# Fitting a minibinder to a helical face of SdpR

The binder covered a helical face of the transcriptional repressor SdpR, where a patch of leucines and phenylalanines lay beside a row of arginines. It was a minibinder of 91 residues that met this surface with its third and fourth helices.

Target sequence: MRSVSLIFKALGDPTRREILRVLRERDLTPSELLERIHVTQPTLSHHLDILKRADLVEGTRKGQHILYTLNMGVFEMALEYLRTLTVQGDKNDR

Starting binder sequence: SKDLKKLIAKLKEILDNAEASEEGIDKAYEKIIKEMKKNAKKLGPGEVIIAAVVIYVEMKKKMKKDKISYKYIQKLIPQFLIDLEDILDEI

In silico complex, binder last:
């Protein structure tokens, strides 16, 4: 389940961008994320679900915990999509 | 479009003046984001995206030429997209 629309919708929320910022620093479990992102556990779970559905993050089971990591390829794909739009949408060439 | 061309020229100048190192690219990146924020409302979201795409391509070329590690390049990409979305939110 991955579309460019889902990616940009997921990026549109400031809390989700902050989650991505802290994950850029290192891979984190949900409890470590709760320590860094001052929201409730249900709110964090909701945001992580949105990020997972957009493929911006992956969860890998590590024993009884899930370790979240950024999917770097999806970020690159999103920037490349913007590049194709600027070429195709601009008739006067940049 | 005139304002867009001025911004792109300024961003390229910042990048061209960067030292060939991760620290040099970091300093250039911060100036680039600052300059984009400064011009964002004047340009509007469409032209901000165009400027972002142009400078993204130029930053990748510079980092490849300067032999900046792939690991650094990989981490810059999410940072740039996140910062771009922050800029667009302010418009």
């Amino acid at each position: 389940m991955r579309s460019v629309s889902l990616i940009f919708k997921a990026l549109g929320d400031p809390t989700r961008r902050e989650i991505l910022r802290v994950l850029r620093e290192r891979d984190l479990t949900p409890s470590e994320l709760l320590e860094r992102i001052h929201v409730t556990q249900p709110t964090l779970s909701h945001h992580l679900d949105i990020l997972k559905r957009a493929d911006l993050v992956e969860g890998t089971r590590k024993g009884q915990h899930i370790l979240y990591t950024l999917n770097m390829g999806v970020f690159e794909m999103a920037l490349e999509y913007l590049r194709t739009l600027t070429v195709q949408g601009d008739k006067n060439d940049r | 479009s005139k304002d867009l061309k001025k911004l792109i020229a300024k961003l390229k100048e910042i990048l061209d003046n960067a030292e060939a190192s991760e620290e040099g690219i970091d300093k250039a990146y911060e100036k680039i984001i600052k300059e984009m924020k400064k011009n964002a409302k004047k340009l509007g979201p469409g032209e901000v995206i165009i400027a972002a795409v142009v400078i993204y391509v130029e930053m990748k070329k510079k980092m490849k030429k300067d032999k900046i590690s792939y690991k650094y390049i990989q981490k810059l990409i999410p940072q740039f997209l996140i910062d771009l979305e922050d800029i667009l939110d302010e418009i």

In the starting model, helix 4 lay across the target's Leu11, Leu20, Phe75 and Leu79 and turned its aspartates toward the target's Arg17 and Arg21, with Arg24 nearby. Helix 3 rested against the target's Leu79, Leu82, Arg83 and Thr86.

Nothing was measured in a lab: the structures were predicted, and each effect was judged from a computed assessment of the interface. Each design made one swap in the binder and was compared with the current lead, initially the starting sequence.

## The Arg24 edge and helix 3

The first design, L76Q, left predicted affinity about the same. The binder's Leu76, on helix 4, only grazed the target's Arg24, whereas glutamine formed a hydrogen bond with it. A polar bond at the edge of an interface competes with water, which may be why it earned so little. The swap was not kept.

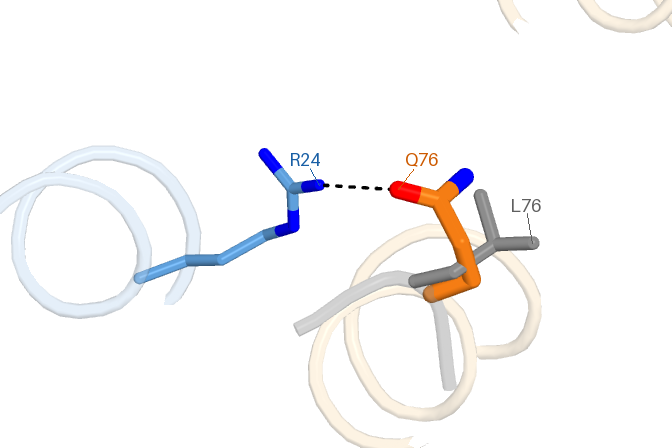
L76Q beside the target's Arg24, with the old side chain in gray, the new one in orange and target residues in blue. These views use one predicted model apiece and draw its polar contacts as dashes; the description keeps to bonds found in a majority of the models.

With L76R, predicted affinity was lower. The new arginine brushed the target's Arg24 as lightly as leucine had. A charge may be unwelcome at this spot, though the unchanged contacts offered no clear cause.

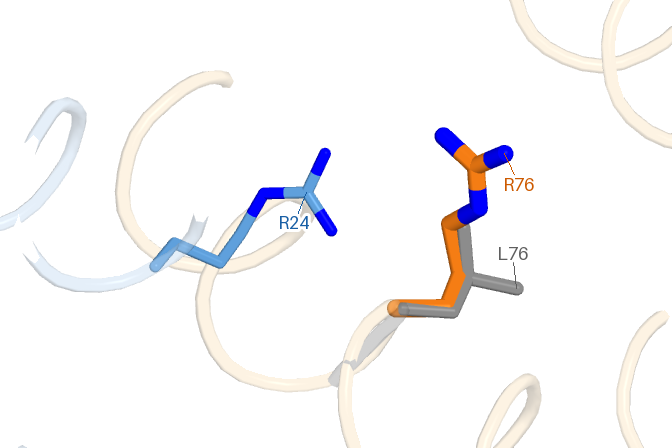
L76R and the target's Arg24.

On helix 3, Y56K gave a much lower predicted affinity. The binder's Tyr56 had rested against the target's Leu79, and lysine still reached it, while the binder's Pro78 picked up a contact with the target's Arg24. Touching the same residue was evidently not enough. A broad aromatic ring probably covered the leucine better than a thin, flexible chain ending in a charge.

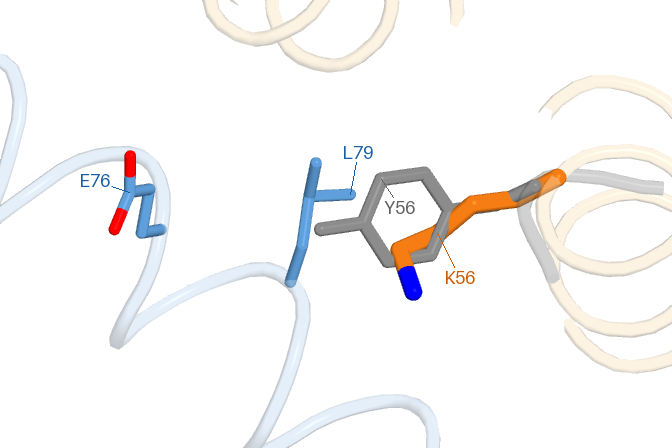
Y56K with the target's Glu76 and Leu79.

## Alongside Arg17 and Arg21

Predicted affinity was essentially unchanged by I82M. The binder's Ile82, on helix 4, sat against the target's Arg17, Leu20 and Arg21. Methionine kept those neighbours and added a backbone hydrogen bond with Arg21. Elsewhere, the binder's Gln79 lost its hydrogen bond to the target's Arg24, and the binder's Leu81 slipped off the target's Leu11, so gains and losses may have cancelled.

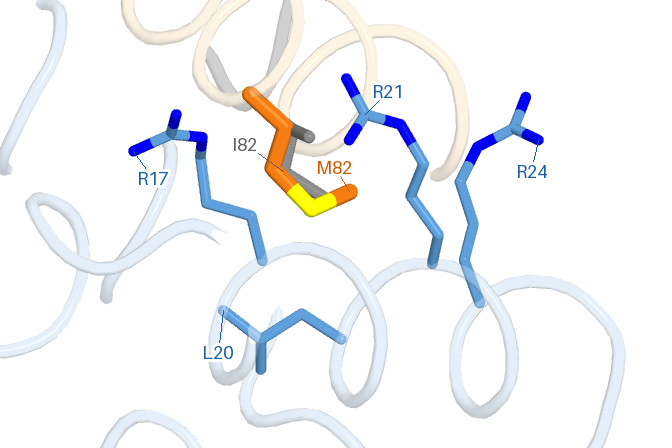
I82M among the target's Arg17, Leu20, Arg21 and Arg24.

D86N, a turn further along the helix, lowered predicted affinity. The binder's Asp86 had made salt bridges with the target's Arg17 and Arg21. Neutral asparagine stayed against Arg17 and hydrogen-bonded to it, but the bridges were gone, as was the contact between the binder's Ile82 and Arg17. These changes came together, and the contacts alone did not establish what caused the drop.

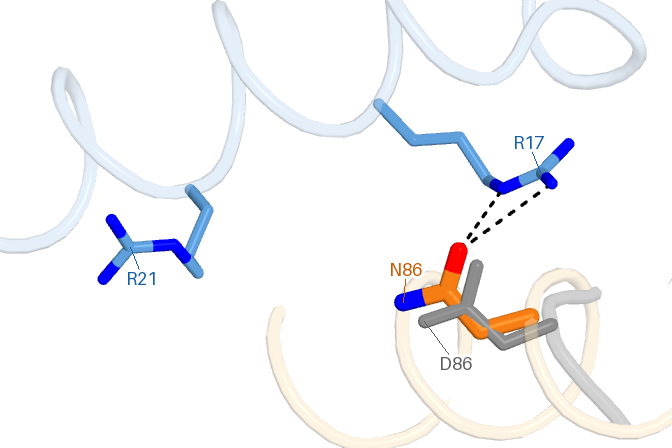
D86N facing the target's Arg17 and Arg21.

The next design carried I82L, and its predicted affinity was higher. Leucine kept isoleucine's contacts with the target's Arg17, Leu20 and Arg21 and gained the backbone hydrogen bond with Arg21. Methionine had made that bond too, but leucine did so without losses elsewhere. Branching one carbon further from the backbone than isoleucine, it may have fitted better among Leu20 and the nonpolar stems of the arginines. This design became the current lead.

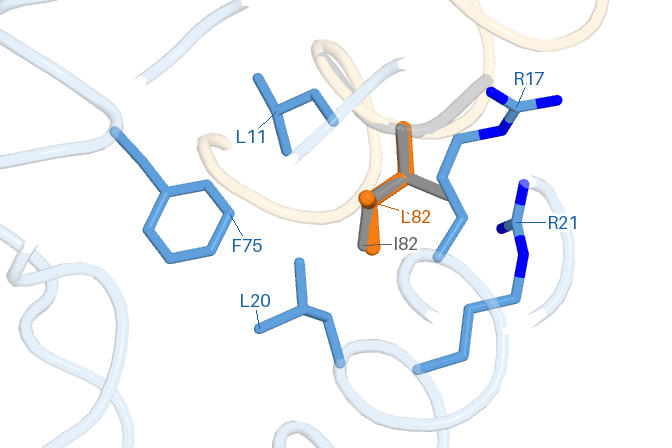
I82L with the target's Leu11, Arg17, Leu20, Arg21 and Phe75.

## The nonpolar floor around Leu11 and Phe75

The reverse exchange next door, L81I, brought predicted affinity down. The binder's Leu81 lay on the target's Leu11, Phe75 and Leu79. Isoleucine touched these and also the target's Phe8 and Ala78, and the binder's Ile77 gained a contact with Leu79. The wider reach did not account for the result, which suggested that this site cared about the exact shape of the side chain.

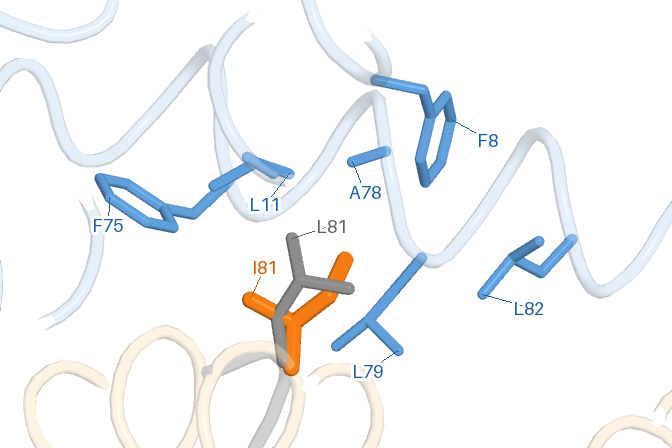
L81I against the target's Phe8, Leu11, Phe75, Ala78, Leu79 and Leu82.

E85M raised predicted affinity. The binder's Glu85 had lain against the target's Leu11 and Arg17 without forming a salt bridge, leaving a charged group beside a greasy surface. Methionine kept both contacts and extended to the target's Phe8. The binder's Leu82 also reached the target's Phe75, although its Ile50 drew back from the target's Thr86. The likely benefit was a flexible nonpolar chain covering the floor in place of a poorly paired charge. The swap joined I82L in the current lead.

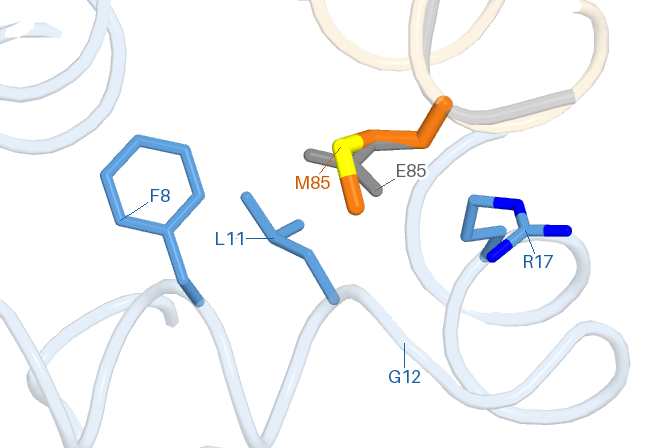
E85M near the target's Phe8, Leu11, Gly12 and Arg17.

For P78A, predicted affinity came out higher. The binder's Pro78 had touched the target's Leu70, Met72 and Phe75, and alanine retained only Phe75. Other parts of the binder closed in, with Tyr56 meeting the target's Glu80 and Gln74 meeting its Met72. Proline lacks the amide hydrogen that a helix uses for backbone bonding, so alanine may have let helix 4 settle more comfortably. The current lead now carried I82L, E85M and P78A.

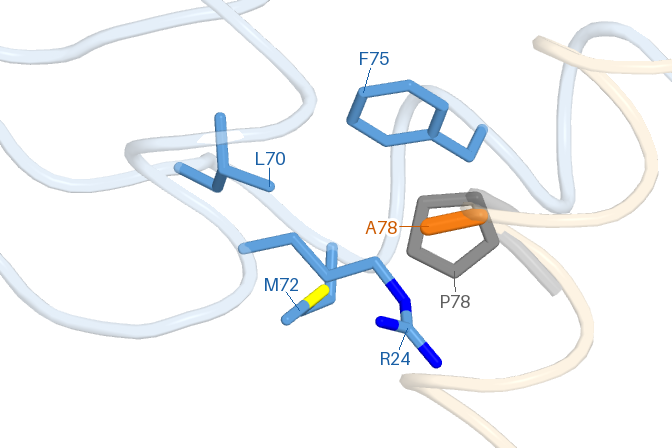
P78A with the target's Arg24, Leu70, Met72 and Phe75.

Putting a ring on the floor with L81F resulted in lower predicted affinity. Like isoleucine, phenylalanine added the target's Phe8 and Ala78 to leucine's contacts with Leu11, Phe75 and Leu79. The binder's Lys75 gained a contact with the target's Met72, but its Met85 lost touch with Phe8. The ring may have crowded that neighbour, and again leucine's shape seemed the better match.

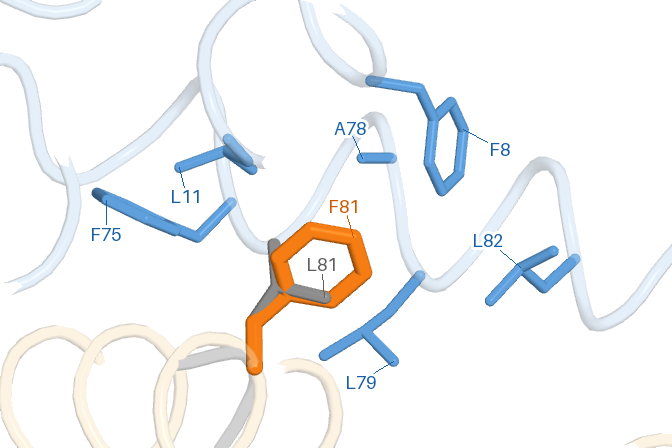
L81F against the target's Phe8, Leu11, Phe75, Ala78, Leu79 and Leu82.

## The arginine rim

L76D sent predicted affinity sharply lower. Where leucine had skimmed the target's Arg24, aspartate made a salt bridge, and the binder's Ala78 also reached the target's Met72. Over on helix 3, however, Tyr56 lost both its packing and its hydrogen bond with the target's Glu80, and the binder's Lys60 lost its salt bridge to the same residue. The swap may have shifted the binder at the expense of helix 3. Since arginine had also fared poorly here, simple charge matching with Arg24 was no guide.

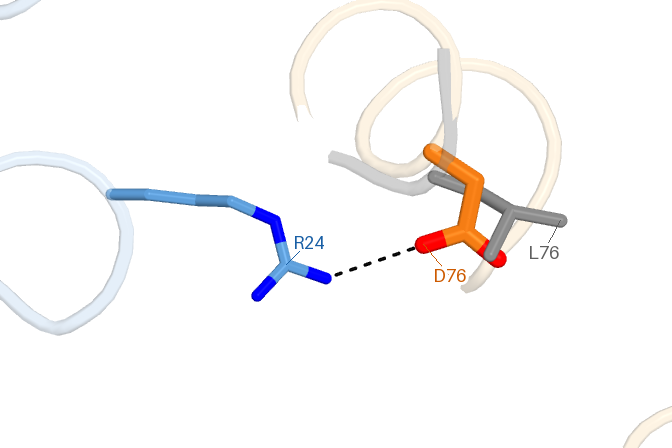
L76D and the target's Arg24.

D89E made no appreciable difference to predicted affinity. The binder's Asp89, near the end of helix 4, formed a salt bridge with the target's Arg17, and glutamate did the same. The long, mobile arginine could presumably accommodate either length.

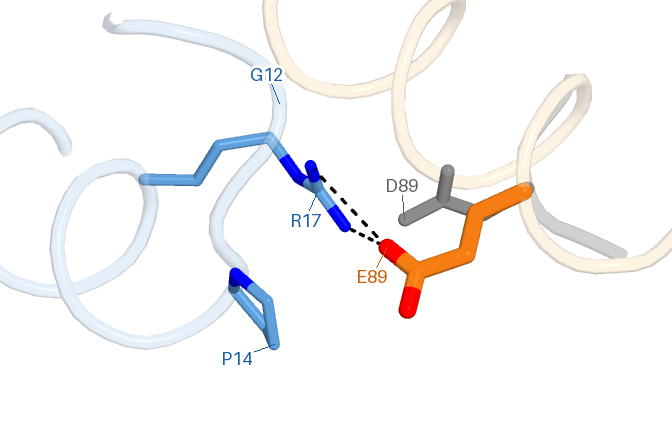
D89E near the target's Gly12, Pro14 and Arg17.

With D86M, predicted affinity held roughly steady. Methionine gave up aspartate's salt bridges to the target's Arg17 and Arg21 and made only glancing contact with them. The binder's Leu82 also lost its backbone hydrogen bond with Arg21, and its Met85 lost contact with Arg17. The contacts did not explain why this was tolerated when asparagine, in an earlier lead, was not. Methionine's greater liking for helices might have compensated, but the bridges themselves appeared dispensable.

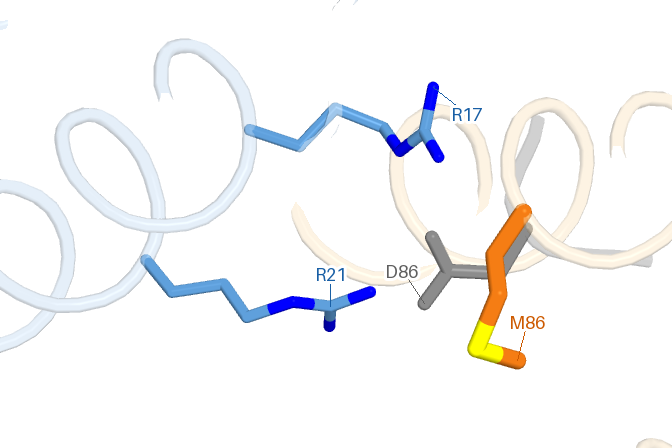
D86M facing the target's Arg17 and Arg21.

## The Leu20 site and the margins

Predicted affinity was far lower with L82Y. Tyrosine still lay against the target's Arg17, Leu20 and Arg21, but it lacked leucine's contact with the target's Phe75 and the backbone hydrogen bond with Arg21. A bulky, rigid ring with a polar tip probably could not settle into a space that suited an aliphatic chain.

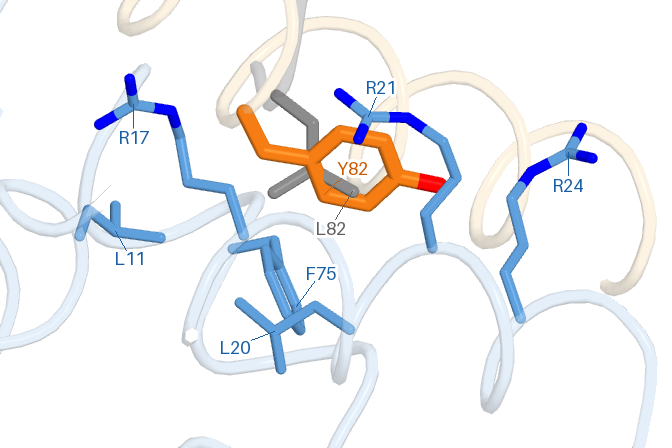
L82Y with the target's Leu11, Arg17, Leu20, Arg21, Arg24 and Phe75.

L76Q was then tried in the current lead, where predicted affinity stayed about level. As before, glutamine replaced leucine's faint contact with a hydrogen bond to the target's Arg24. The same outcome in a different background supported the view that this bond added little.

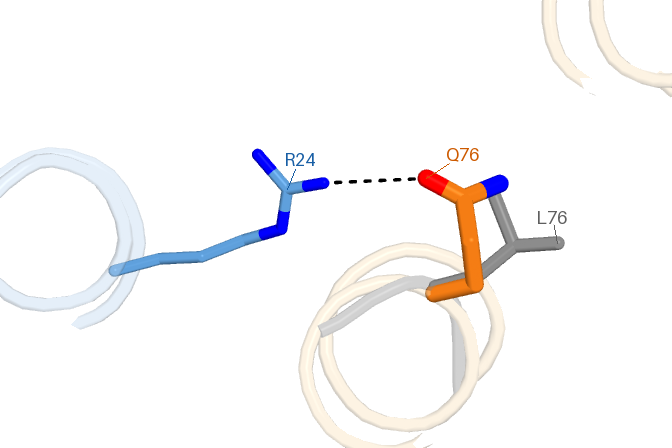
L76Q and the target's Arg24, in the later design.

The L82H design had a much lower predicted affinity. Leucine had nestled among the target's Arg17, Leu20, Arg21 and Phe75, but with histidine the binder could not be placed reliably, so there were no new contacts to interpret. Taken with tyrosine, the result suggested that rings with polar atoms were a poor match for this site.

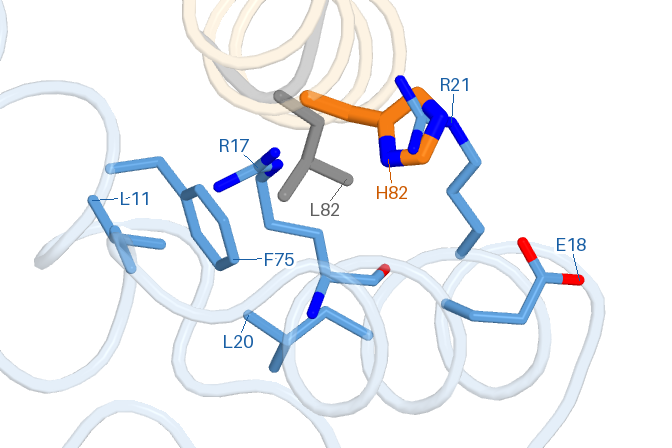
L82H, laid onto the earlier design's pose, with the target's Leu11, Arg17, Glu18, Leu20, Arg21 and Phe75.

Back on helix 3, I50V had no clear effect on predicted affinity. The binder's Ile50 was only just in reach of the target's Thr86, and the smaller valine rested against it more fully. Exchanging such similar side chains at the margin probably changed too little to matter, and isoleucine stayed.

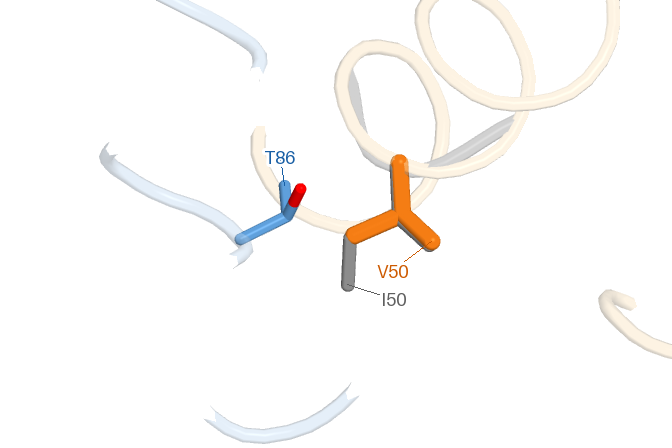
I50V beside the target's Thr86.

D89F left predicted affinity much where it was. Phenylalanine abandoned aspartate's salt bridge with the target's Arg17 and lay against the target's Gly12, where the absence of a side chain leaves room for a ring. Either one interaction replaced the other, or this end of helix 4 contributed little. The swap was not carried forward.

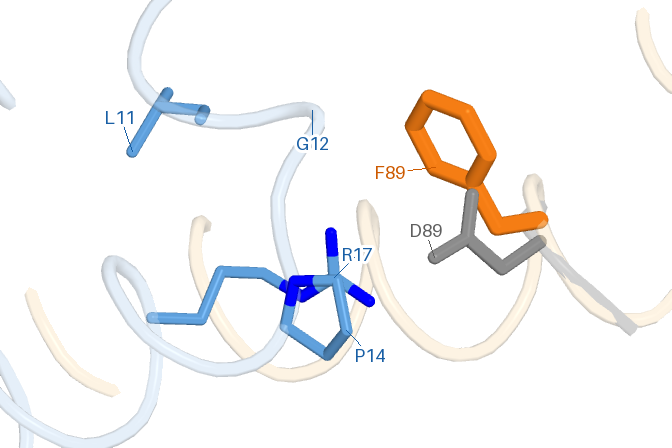
D89F near the target's Leu11, Gly12, Pro14 and Arg17.

## The whole interface

The best design overall combined I82L, E85M and P78A, all on helix 4. Its predicted affinity was far higher than that of the starting binder, and its interface was modelled with confidence.

Final binder sequence: SKDLKKLIAKLKEILDNAEASEEGIDKAYEKIIKEMKKNAKKLGPGEVIIAAVVIYVEMKKKMKKDKISYKYIQKLIAQFLLDLMDILDEI

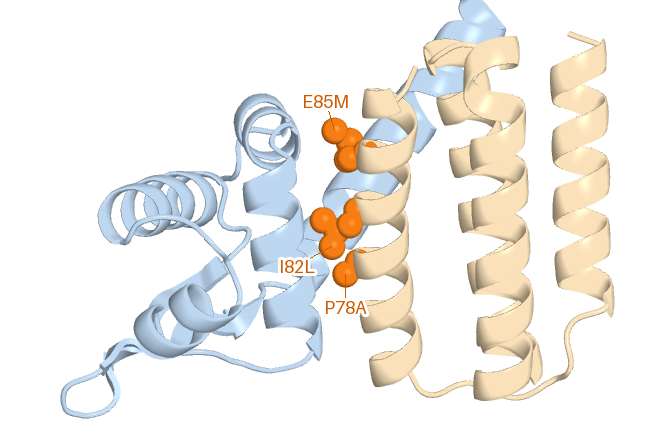
The final complex, with the target in pale blue, the binder in pale orange and the side chains that differ from the start as orange spheres.

For this target, the predictions favored well-fitted nonpolar side chains along helix 4. They preferred leucine at binder position 81, over the target's Leu11, Phe75 and Leu79, and leucine at 82, among the target's Leu20, Phe75, Arg17 and Arg21. Methionine did better than glutamate at binder position 85, where it reached the target's Phe8 and Leu11, and alanine did better than proline at 78. On helix 3, they favored keeping Tyr56, which covered the target's Leu79 and hydrogen-bonded to its Glu80.

The rim was more permissive. The binder's Asp83, Asp86 and Asp89 paired with the target's Arg17 and Arg21 in the final model, but position 86 accepted methionine and position 89 accepted glutamate or phenylalanine, while Asp83 went untested. Binder position 76 took leucine or glutamine, and position 50 took isoleucine or valine.

The predictions argued most strongly against tyrosine or histidine at binder position 82, lysine at 56 and aspartate at 76. They also disfavored arginine at 76, isoleucine or phenylalanine at 81, and asparagine at 86. Overall, they rewarded side chains shaped to the nonpolar floor, while an extra contact or a new salt bridge was no assurance of higher predicted affinity.